The target was an HTH merR-type domain-containing protein from Bacteroidales: MEKLYYSIREAADMLGEQVSLVRFWSNSFPKLLKPSRNGRGDRIYTASDIEVLRQIHYLVKGKGMTLEGAGRELSSRRSEVEARVRVLSSLKAIRAQLVEIKNSL

The starting binder was a nanobody, numbered here sequentially along its chain: QVQLQESGGGLVQAGGSLRLSCAASGRISDLAAVGWFRQAPGKEREFVATVWLRFGYTVYADFVKGRFTLSRDNAKNMVYLQMNSLKPEDTAVYYCGASTRIGNAKKADRYDYWGQGTQVTVSS

This is the structural model for those sequences.
Amino acid sequence: MEKLYYSIREAADMLGEQVSLVRFWSNSFPKLLKPSRNGRGDRIYTASDIEVLRQIHYLVKGKGMTLEGAGRELSSRRSEVEARVRVLSSLKAIRAQLVEIKNSL
Amino acid sequence: QVQLQESGGGLVQAGGSLRLSCAASGRISDLAAVGWFRQAPGKEREFVATVWLRFGYTVYADFVKGRFTLSRDNAKNMVYLQMNSLKPEDTAVYYCGASTRIGNAKKADRYDYWGQGTQVTVSS
Repeated sequence: MEKLYYSIREAADMLGEQVSLVRFWSNSFPKLLKPSRNGRGDRIYTASDIEVLRQIHYLVKGKGMTLEGAGRELSSRRSEVEARVRVLSSLKAIRAQLVEIKNSL
Repeated sequence: QVQLQESGGGLVQAGGSLRLSCAASGRISDLAAVGWFRQAPGKEREFVATVWLRFGYTVYADFVKGRFTLSRDNAKNMVYLQMNSLKPEDTAVYYCGASTRIGNAKKADRYDYWGQGTQVTVSS
């Protein structure tokens, strides 16, 4: 069964960043990032939240954008970027399934 | 449960390129990450790069500075490390490691499985 929620530490680990940076970004992009809270008040991140964090990471750290610039870019082009990522992921998953079926014969 | 086999090492002149491969077999469905570490004589294993398998996200060590690119072929259960602009300082045994849990990708003790390593030697 796939994991539904990730802790802030798990999110930070997947990005290769400190928890403080993930917390900072979660606070800085309230319209793009609305992670839920568990019964103890801890932030919990869905796969969709993690992908938003990855996109912020790419624009800020990879392309050197300011936080404000990254926010505008994501708001205006989020559907285009998400569509490309979904297509690539789907193609990889389909290829893997076909190879698995072939190998299990 | 998981076997890892590195290949693609060798001798190369400074400025050159090599592509390392890591083939994974066994219970690979349990893996969360596959990555590369390196070890020069007298040093501890040093993190190079890791990919998180569910999401495809990559994490690189700072010294990589865009010279290395980690990629994968899920159909063949292969992870590749393309190493460009190689320097004598990159000389080391390169190890493929795999982890079953999300954790600090840069820490070698987080990896449950290791290959035997492949030597990379960069001459000046």

All structures and changes in binding described here were computed, and none was measured in the lab.

## Step 1: Three CDR3 positions

With Thr100→Arg/Ile102→Phe/Asn104→Ser applied to the nanobody, predicted binding was greatly reduced. Ile102 had rested against the target's Tyr6, Glu10 and Met14, while Asn104 only grazed its Asp13 and Thr100 made no lasting contact. The variant could not be placed reliably. An aromatic ring may have crowded the isoleucine's site, but the mutations were not tested separately.

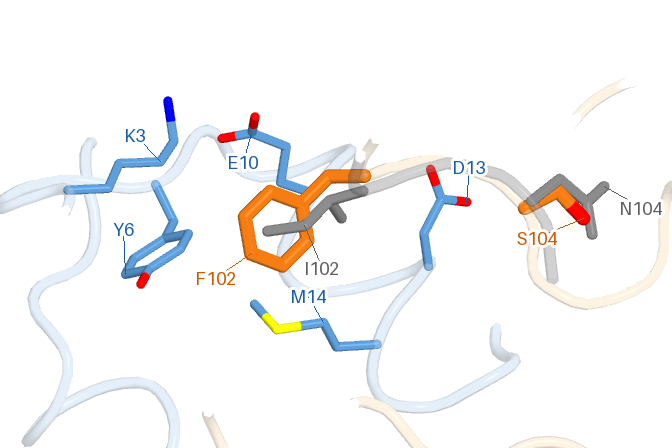
Ile102→Phe and Asn104→Ser are overlaid on the earlier pose near target Tyr6, Glu10, Asp13 and Met14, with old side chains gray, new ones orange and target residues blue. Throughout, dashed lines are the polar contacts of just the one model drawn; the text goes by what most predictions agree on, which may be fewer bonds.

## Step 2: Positions 52, 57, 102 and 104

Modelling suggested that Trp52→Leu/Tyr57→Ile/Ile102→Lys/Asn104→Arg severely hindered recognition, and it gave no trustworthy complex. Trp52 had covered target Asp13 and Met14, hydrogen bonding to the latter's backbone. Tyr57 had lain against target Ile50 and Arg54, hydrogen bonding to Glu51. Aliphatic replacements cannot make those bonds, and lysine brought charge to a partly hydrophobic site.

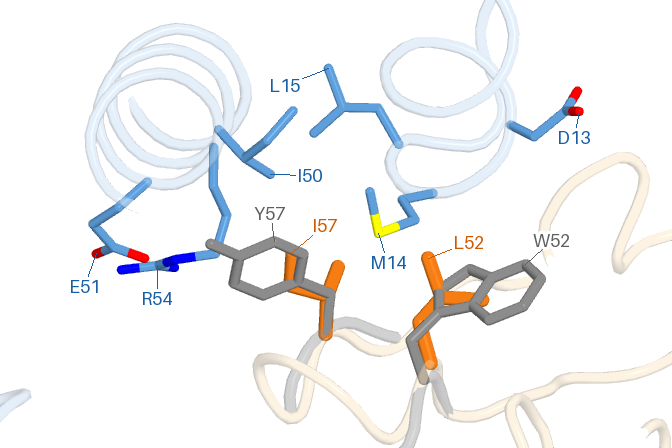
Tyr57→Ile and Trp52→Leu are overlaid on the earlier pose near target Met14, Ile50, Glu51 and Arg54.

## Step 3: Lysine 106

Predicted affinity following Lys106→Ser fell steeply relative to the starting design, and no convincing pose remained. This CDR3 lysine had only brushed target Gly16, too little contact to explain the loss.

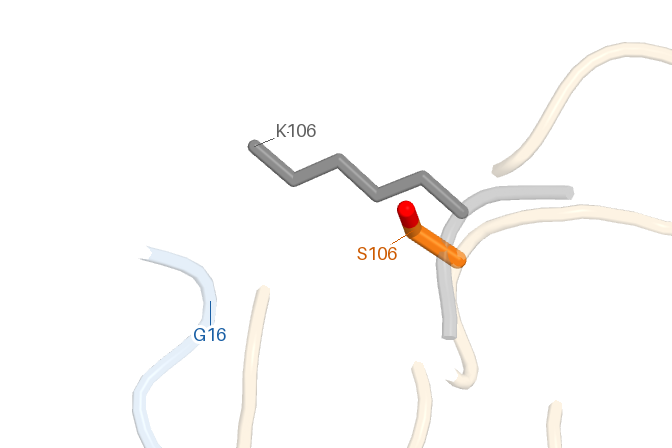
Lys106→Ser is overlaid on the earlier pose beside target Gly16.

## Step 4: Positions 55, 59, 103 and 104

Phe55→Val/Val59→Tyr/Gly103→Lys/Asn104→Lys was predicted to leave the nanobody binding far less tightly, with its placement uncertain. Phe55 had nestled among target Tyr6, Met14 and Ala47, a patch that valine would probably underfill. Val59 had sat against target Gly16, where tyrosine might be too bulky. Two lysines near target Asp13 did not rescue the combination.

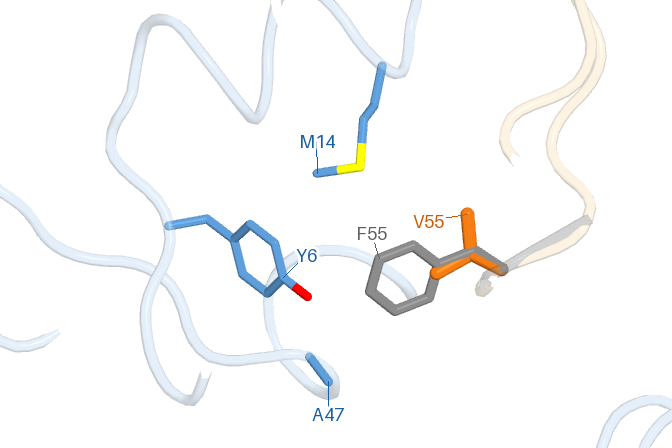
Phe55→Val is overlaid on the earlier pose among target Tyr6, Met14 and Ala47.

## Step 5: Tyrosine 57 and CDR3

When Tyr57→Phe/Gly103→Val/Asn104→Lys/Lys106→Asn was introduced, modelled binding weakened drastically and the pose became unreliable. Phenylalanine lacks the hydroxyl that had reached target Glu51. However, the variant also replaced Lys106, already sensitive alone, and two residues bordering target Asp13, so the hydroxyl could not be singled out.

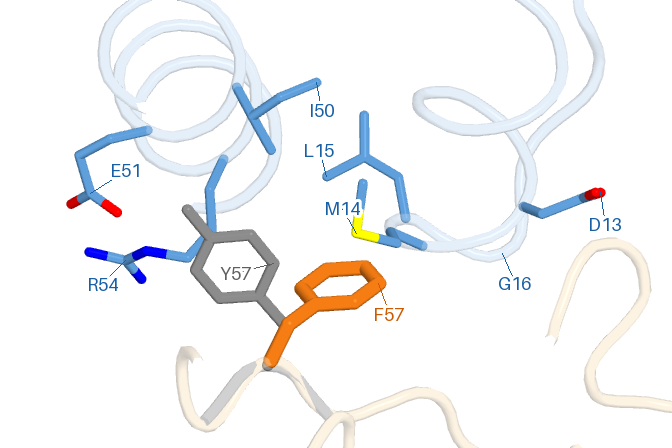
Tyr57→Phe is overlaid on the earlier pose near target Ile50, Glu51 and Arg54.

## Step 6: Alanine 105

Evaluating Ala105→Pro suggested much poorer binding, without a dependable pose. Ala105 had made no persistent contact with the target. Proline restricts the backbone and might have reshaped CDR3 unfavorably in this sequence, but the contacts offered no explanation.

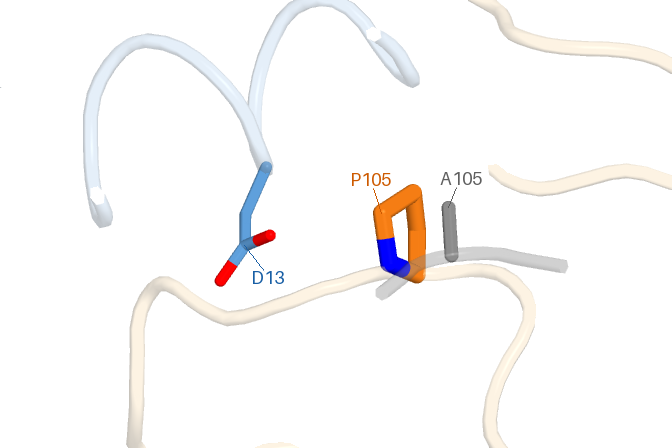
Ala105→Pro is shown near target Asp13.

## Step 7: Arginine 54

With the nanobody's Arg54→Lys applied, predicted binding was about the same. The pose shifted, and lysine kept the hydrogen bonds to target Tyr6 and the Lys3 backbone while losing arginine's packing and salt bridge with Glu2. That salt bridge therefore seemed dispensable here. The starting sequence remained the best design so far.

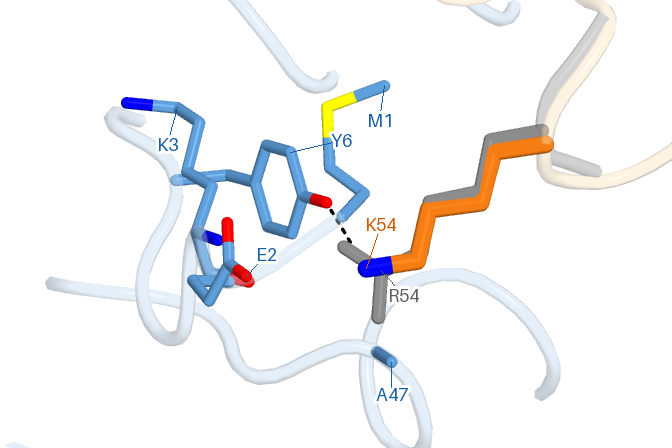
The nanobody's Arg54→Lys is shown with target Glu2, Lys3 and Tyr6.

## Step 8: CDR1 and CDR2

The model suggested that Val34→Met/Arg54→Lys/Tyr57→Trp/Thr58→Val enhanced recognition, and this became the best design so far. Trp57 gave up the hydrogen bond to target Glu51 but spread over target Leu15 as well as Ile50 and Arg54, plausibly because the larger ring suited that nonpolar surface. Lys54 kept both hydrogen bonds and this time the salt bridge to target Glu2, while Trp52 stopped packing against target Asp13. Positions 34 and 58 had no stable target contact, and no one mutation could be credited.

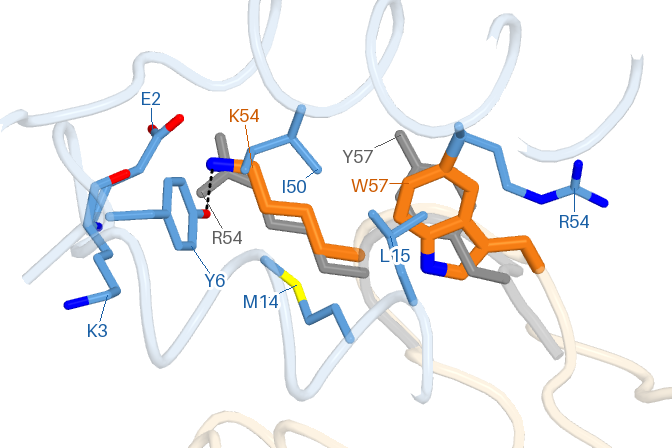
Tyr57→Trp and Arg54→Lys are shown with target Glu2, Tyr6, Leu15, Ile50 and Arg54.

## Step 9: Serine 99

Computed affinity following Ser99→Met increased over the best design so far, and the mutation was kept. Neither side chain consistently touched the target. Methionine may have supported CDR3 from within the nanobody, although the contacts could not show this.

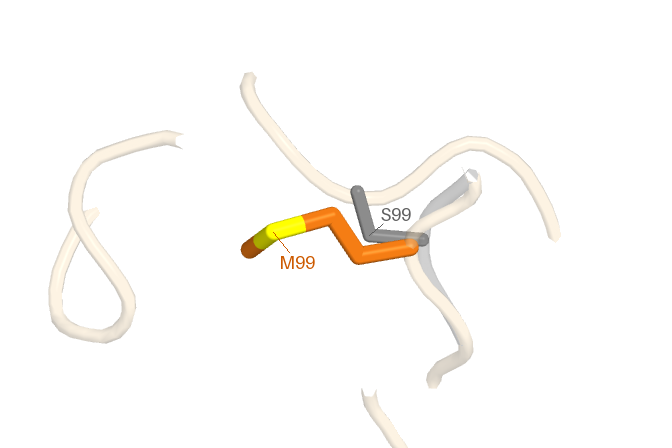
Ser99→Met is shown with the old binder overlaid on the new pose and no target residue close enough to draw.

## Step 10: Positions 34, 54, 57 and 58

Met34→Val/Lys54→Arg/Trp57→Tyr/Val58→Thr probably left the nanobody binding less tightly, and was not kept. It undid step 8 while retaining Met99. Tyr57 regained its hydrogen bond to target Glu51, and Val59 met target Gly16. The nanobody's Arg54 bonded to target Tyr6 but lacked lysine's salt bridge to Glu2, and Phe55 lost contact with target Glu51. The step 8 set thus appeared useful in both backgrounds.

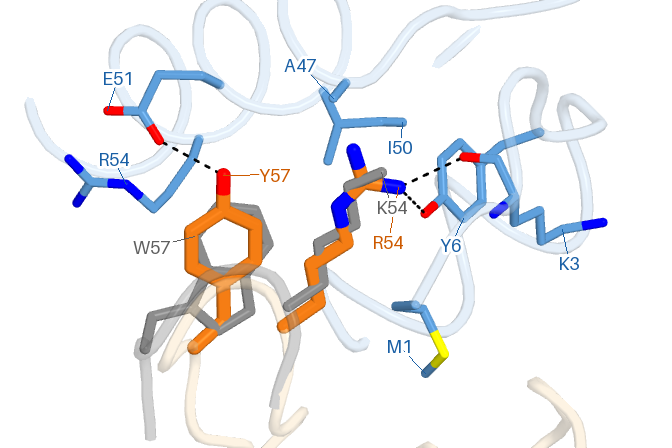
Trp57→Tyr and Lys54→Arg are shown with target Lys3, Tyr6, Ile50, Glu51 and Arg54.

## Step 11: Positions 28, 103 and 105

Once Ile28→Thr/Gly103→Ser/Ala105→Pro was introduced, predicted binding improved, giving a new best design so far. Pro105 packed against target Asp13, which Ser103, like the glycine, only skimmed. Thr28 stayed clear of the interface. Lys54, Trp57 and Val59 gained packing with target Glu2, Met14 and Gly16, respectively, while Phe55 withdrew from target Ile50 and Glu51. The same proline had fared badly in step 6, so its effect apparently depended on the surrounding sequence.

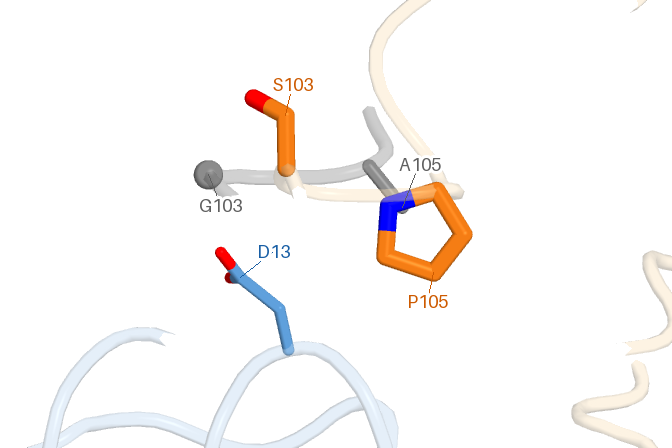
Ala105→Pro and Gly103→Ser are shown beside target Asp13.

## Step 12: Phenylalanine 55 and CDR3

Assessing Phe55→Val/Ser103→Asp/Asn104→Asp/Pro105→Ser suggested far poorer binding, and no credible complex emerged. By now the Asn104 backbone had been hydrogen bonding to target Asp13, with Pro105 packed alongside. Two new carboxylates could have been repelled by that aspartate, while valine again removed the ring from the target's Tyr6, Met14 and Ala47 patch.

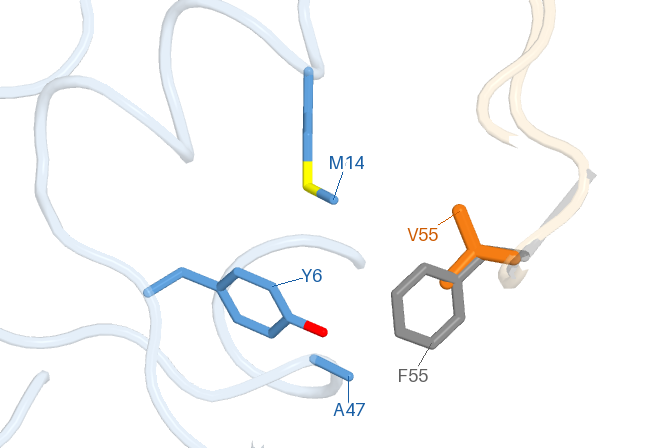
Phe55→Val is overlaid on the earlier pose against target Tyr6, Met14 and Ala47.

## Step 13: Positions 34, 103 and 112

With Met34→Val/Ser103→Gly/Asp112→Gln applied, binding was presumably maintained, and the best design so far stood. Positions 34 and 112 made no regular target contact, and glycine grazed target Asp13 much as serine had. Lys54 lost its packing against target Glu2. Barring effects that cancelled, Met34 and Ser103 mattered little.

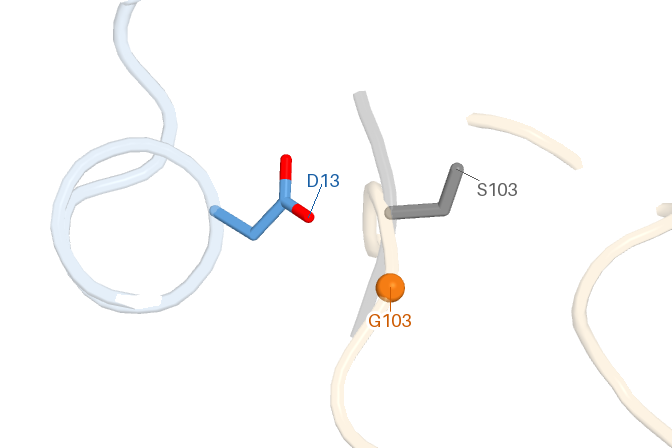
Ser103→Gly is shown beside target Asp13.

## Step 14: Positions 52, 57 and 102

The prediction suggested that Trp52→Tyr/Trp57→Leu/Ile102→Phe badly hindered recognition, leaving the pose unresolved. All three original residues had packed against target Met14, with Trp57 also reaching target Ile50 and Arg54. Shrinking two side chains and enlarging the third probably spoiled the fit around the methionine.

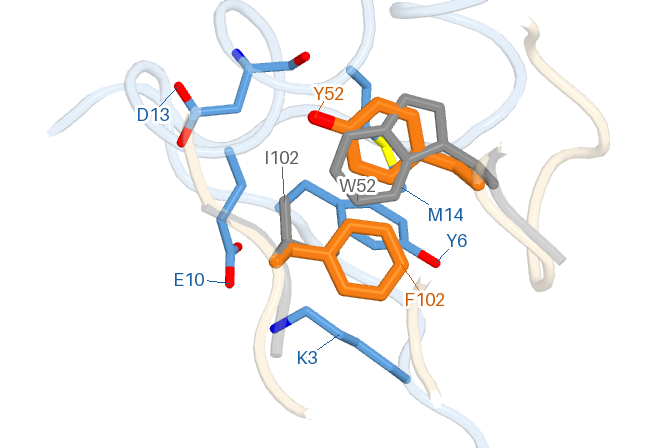
Ile102→Phe and Trp52→Tyr are overlaid on the earlier pose near target Tyr6, Glu10, Asp13 and Met14.

## Step 15: Positions 34, 52 and 54

Modelled affinity following Met34→Val/Trp52→Tyr/Lys54→Arg dropped sharply against the best design so far. Tyr52 packed against target Asp13 and Met14, but bonded to the backbone of Asp13 instead of Met14. Arginine preserved lysine's contacts. Phe55 gained target Ile50, while Trp57 lost target Met14, and Lys106 lost its packing and hydrogen bond with target Gly16. Because exchanges at 34 and 54 had been tolerated in steps 13 and 7, Tyr52 was the likeliest cause, though it was not isolated.

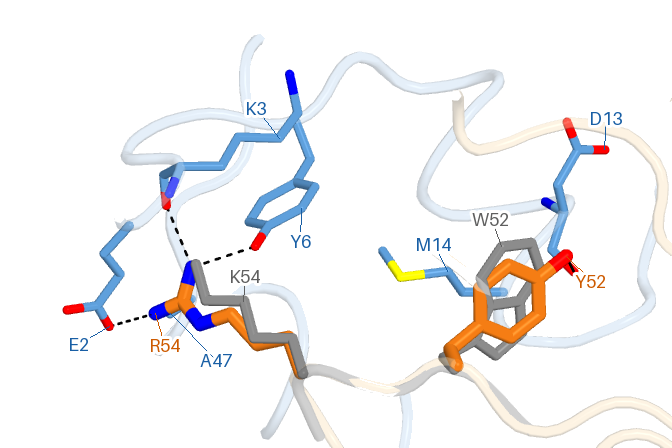
Lys54→Arg and Trp52→Tyr are shown near target Glu2, Tyr6, Asp13 and Met14, with the old binder overlaid on the new pose.

## Step 16: Positions 55, 104 and 105

Phe55→Leu/Asn104→Met/Pro105→Asp was expected to leave the nanobody binding much less tightly, and it found no well-defined position. Leucine is hydrophobic but lacks the flat face that Phe55 had offered target Tyr6, Met14 and Ala47. Asn104 and Pro105 had both engaged target Asp13, where another negative charge was probably unwelcome.

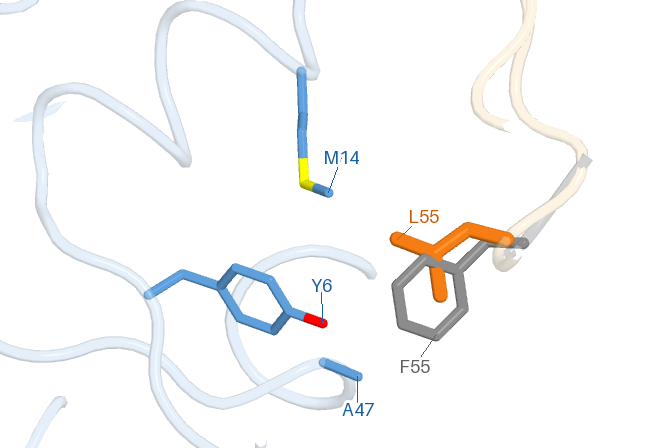
Phe55→Leu is overlaid on the earlier pose beside target Tyr6, Met14 and Ala47.

## Step 17: Proline 105

When Pro105→Ser was introduced alone, predicted binding weakened. Serine made only glancing contact with target Asp13, and neighboring Lys106 no longer packed against target Gly16. In this background, proline apparently both supplied a contact and helped position the loop.

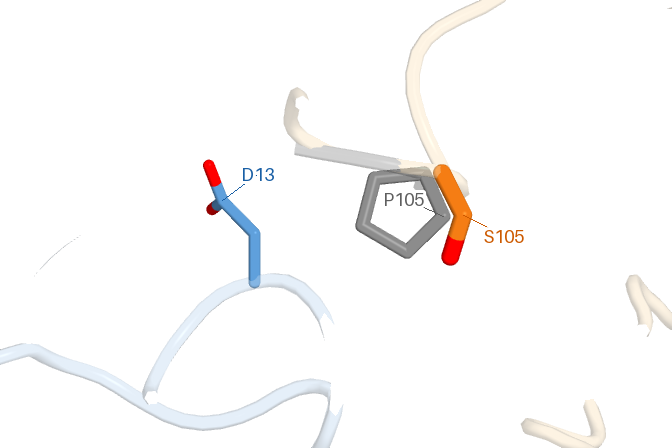
Pro105→Ser is shown beside target Asp13.

## What the target wants

The best design overall came from step 11 and carried Ile28→Thr/Val34→Met/Arg54→Lys/Tyr57→Trp/Thr58→Val/Ser99→Met/Gly103→Ser/Ala105→Pro. It had a confidently modelled interface and was predicted to bind far better than the start.

Its sequence was: QVQLQESGGGLVQAGGSLRLSCAASGRTSDLAAMGWFRQAPGKEREFVATVWLKFGWVVYADFVKGRFTLSRDNAKNMVYLQMNSLKPEDTAVYYCGAMTRISNPKKADRYDYWGQGTQVTVSS

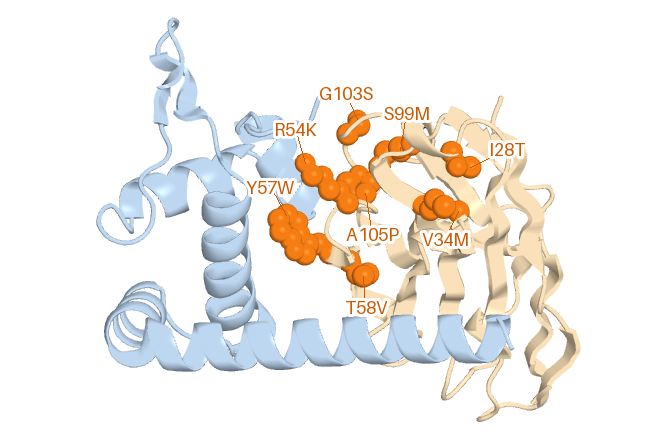
The final complex is shown with the target pale blue, the binder pale orange and side chains that differ from the start as orange spheres.

The predictions favor surrounding target Met14 with large hydrophobic side chains. On the binder, that means Trp52 bonding to its backbone, Phe55 extending to target Tyr6 and Ala47, Trp57 covering target Ile50 and Arg54, and Ile102 meeting target Tyr6 and Glu10. The preference for each came from combined mutations, so the individual contributions remain uncertain.

At the edges, they favor a basic residue at binder position 54, facing target Glu2, Lys3 and Tyr6, and a compact Val59 against target Leu15 and Gly16. In CDR3, the Asn104 backbone and Pro105 engage target Asp13, although proline helped only in the later background, and Lys106 bonds to the backbone of target Gly16. Met99 is worth keeping despite having no steady target contact.

The predictions argue against serine at binder position 106 and, less directly, against smaller residues at 52, 55 or 57, an aromatic or charged residue at 102, and acidic side chains near target Asp13.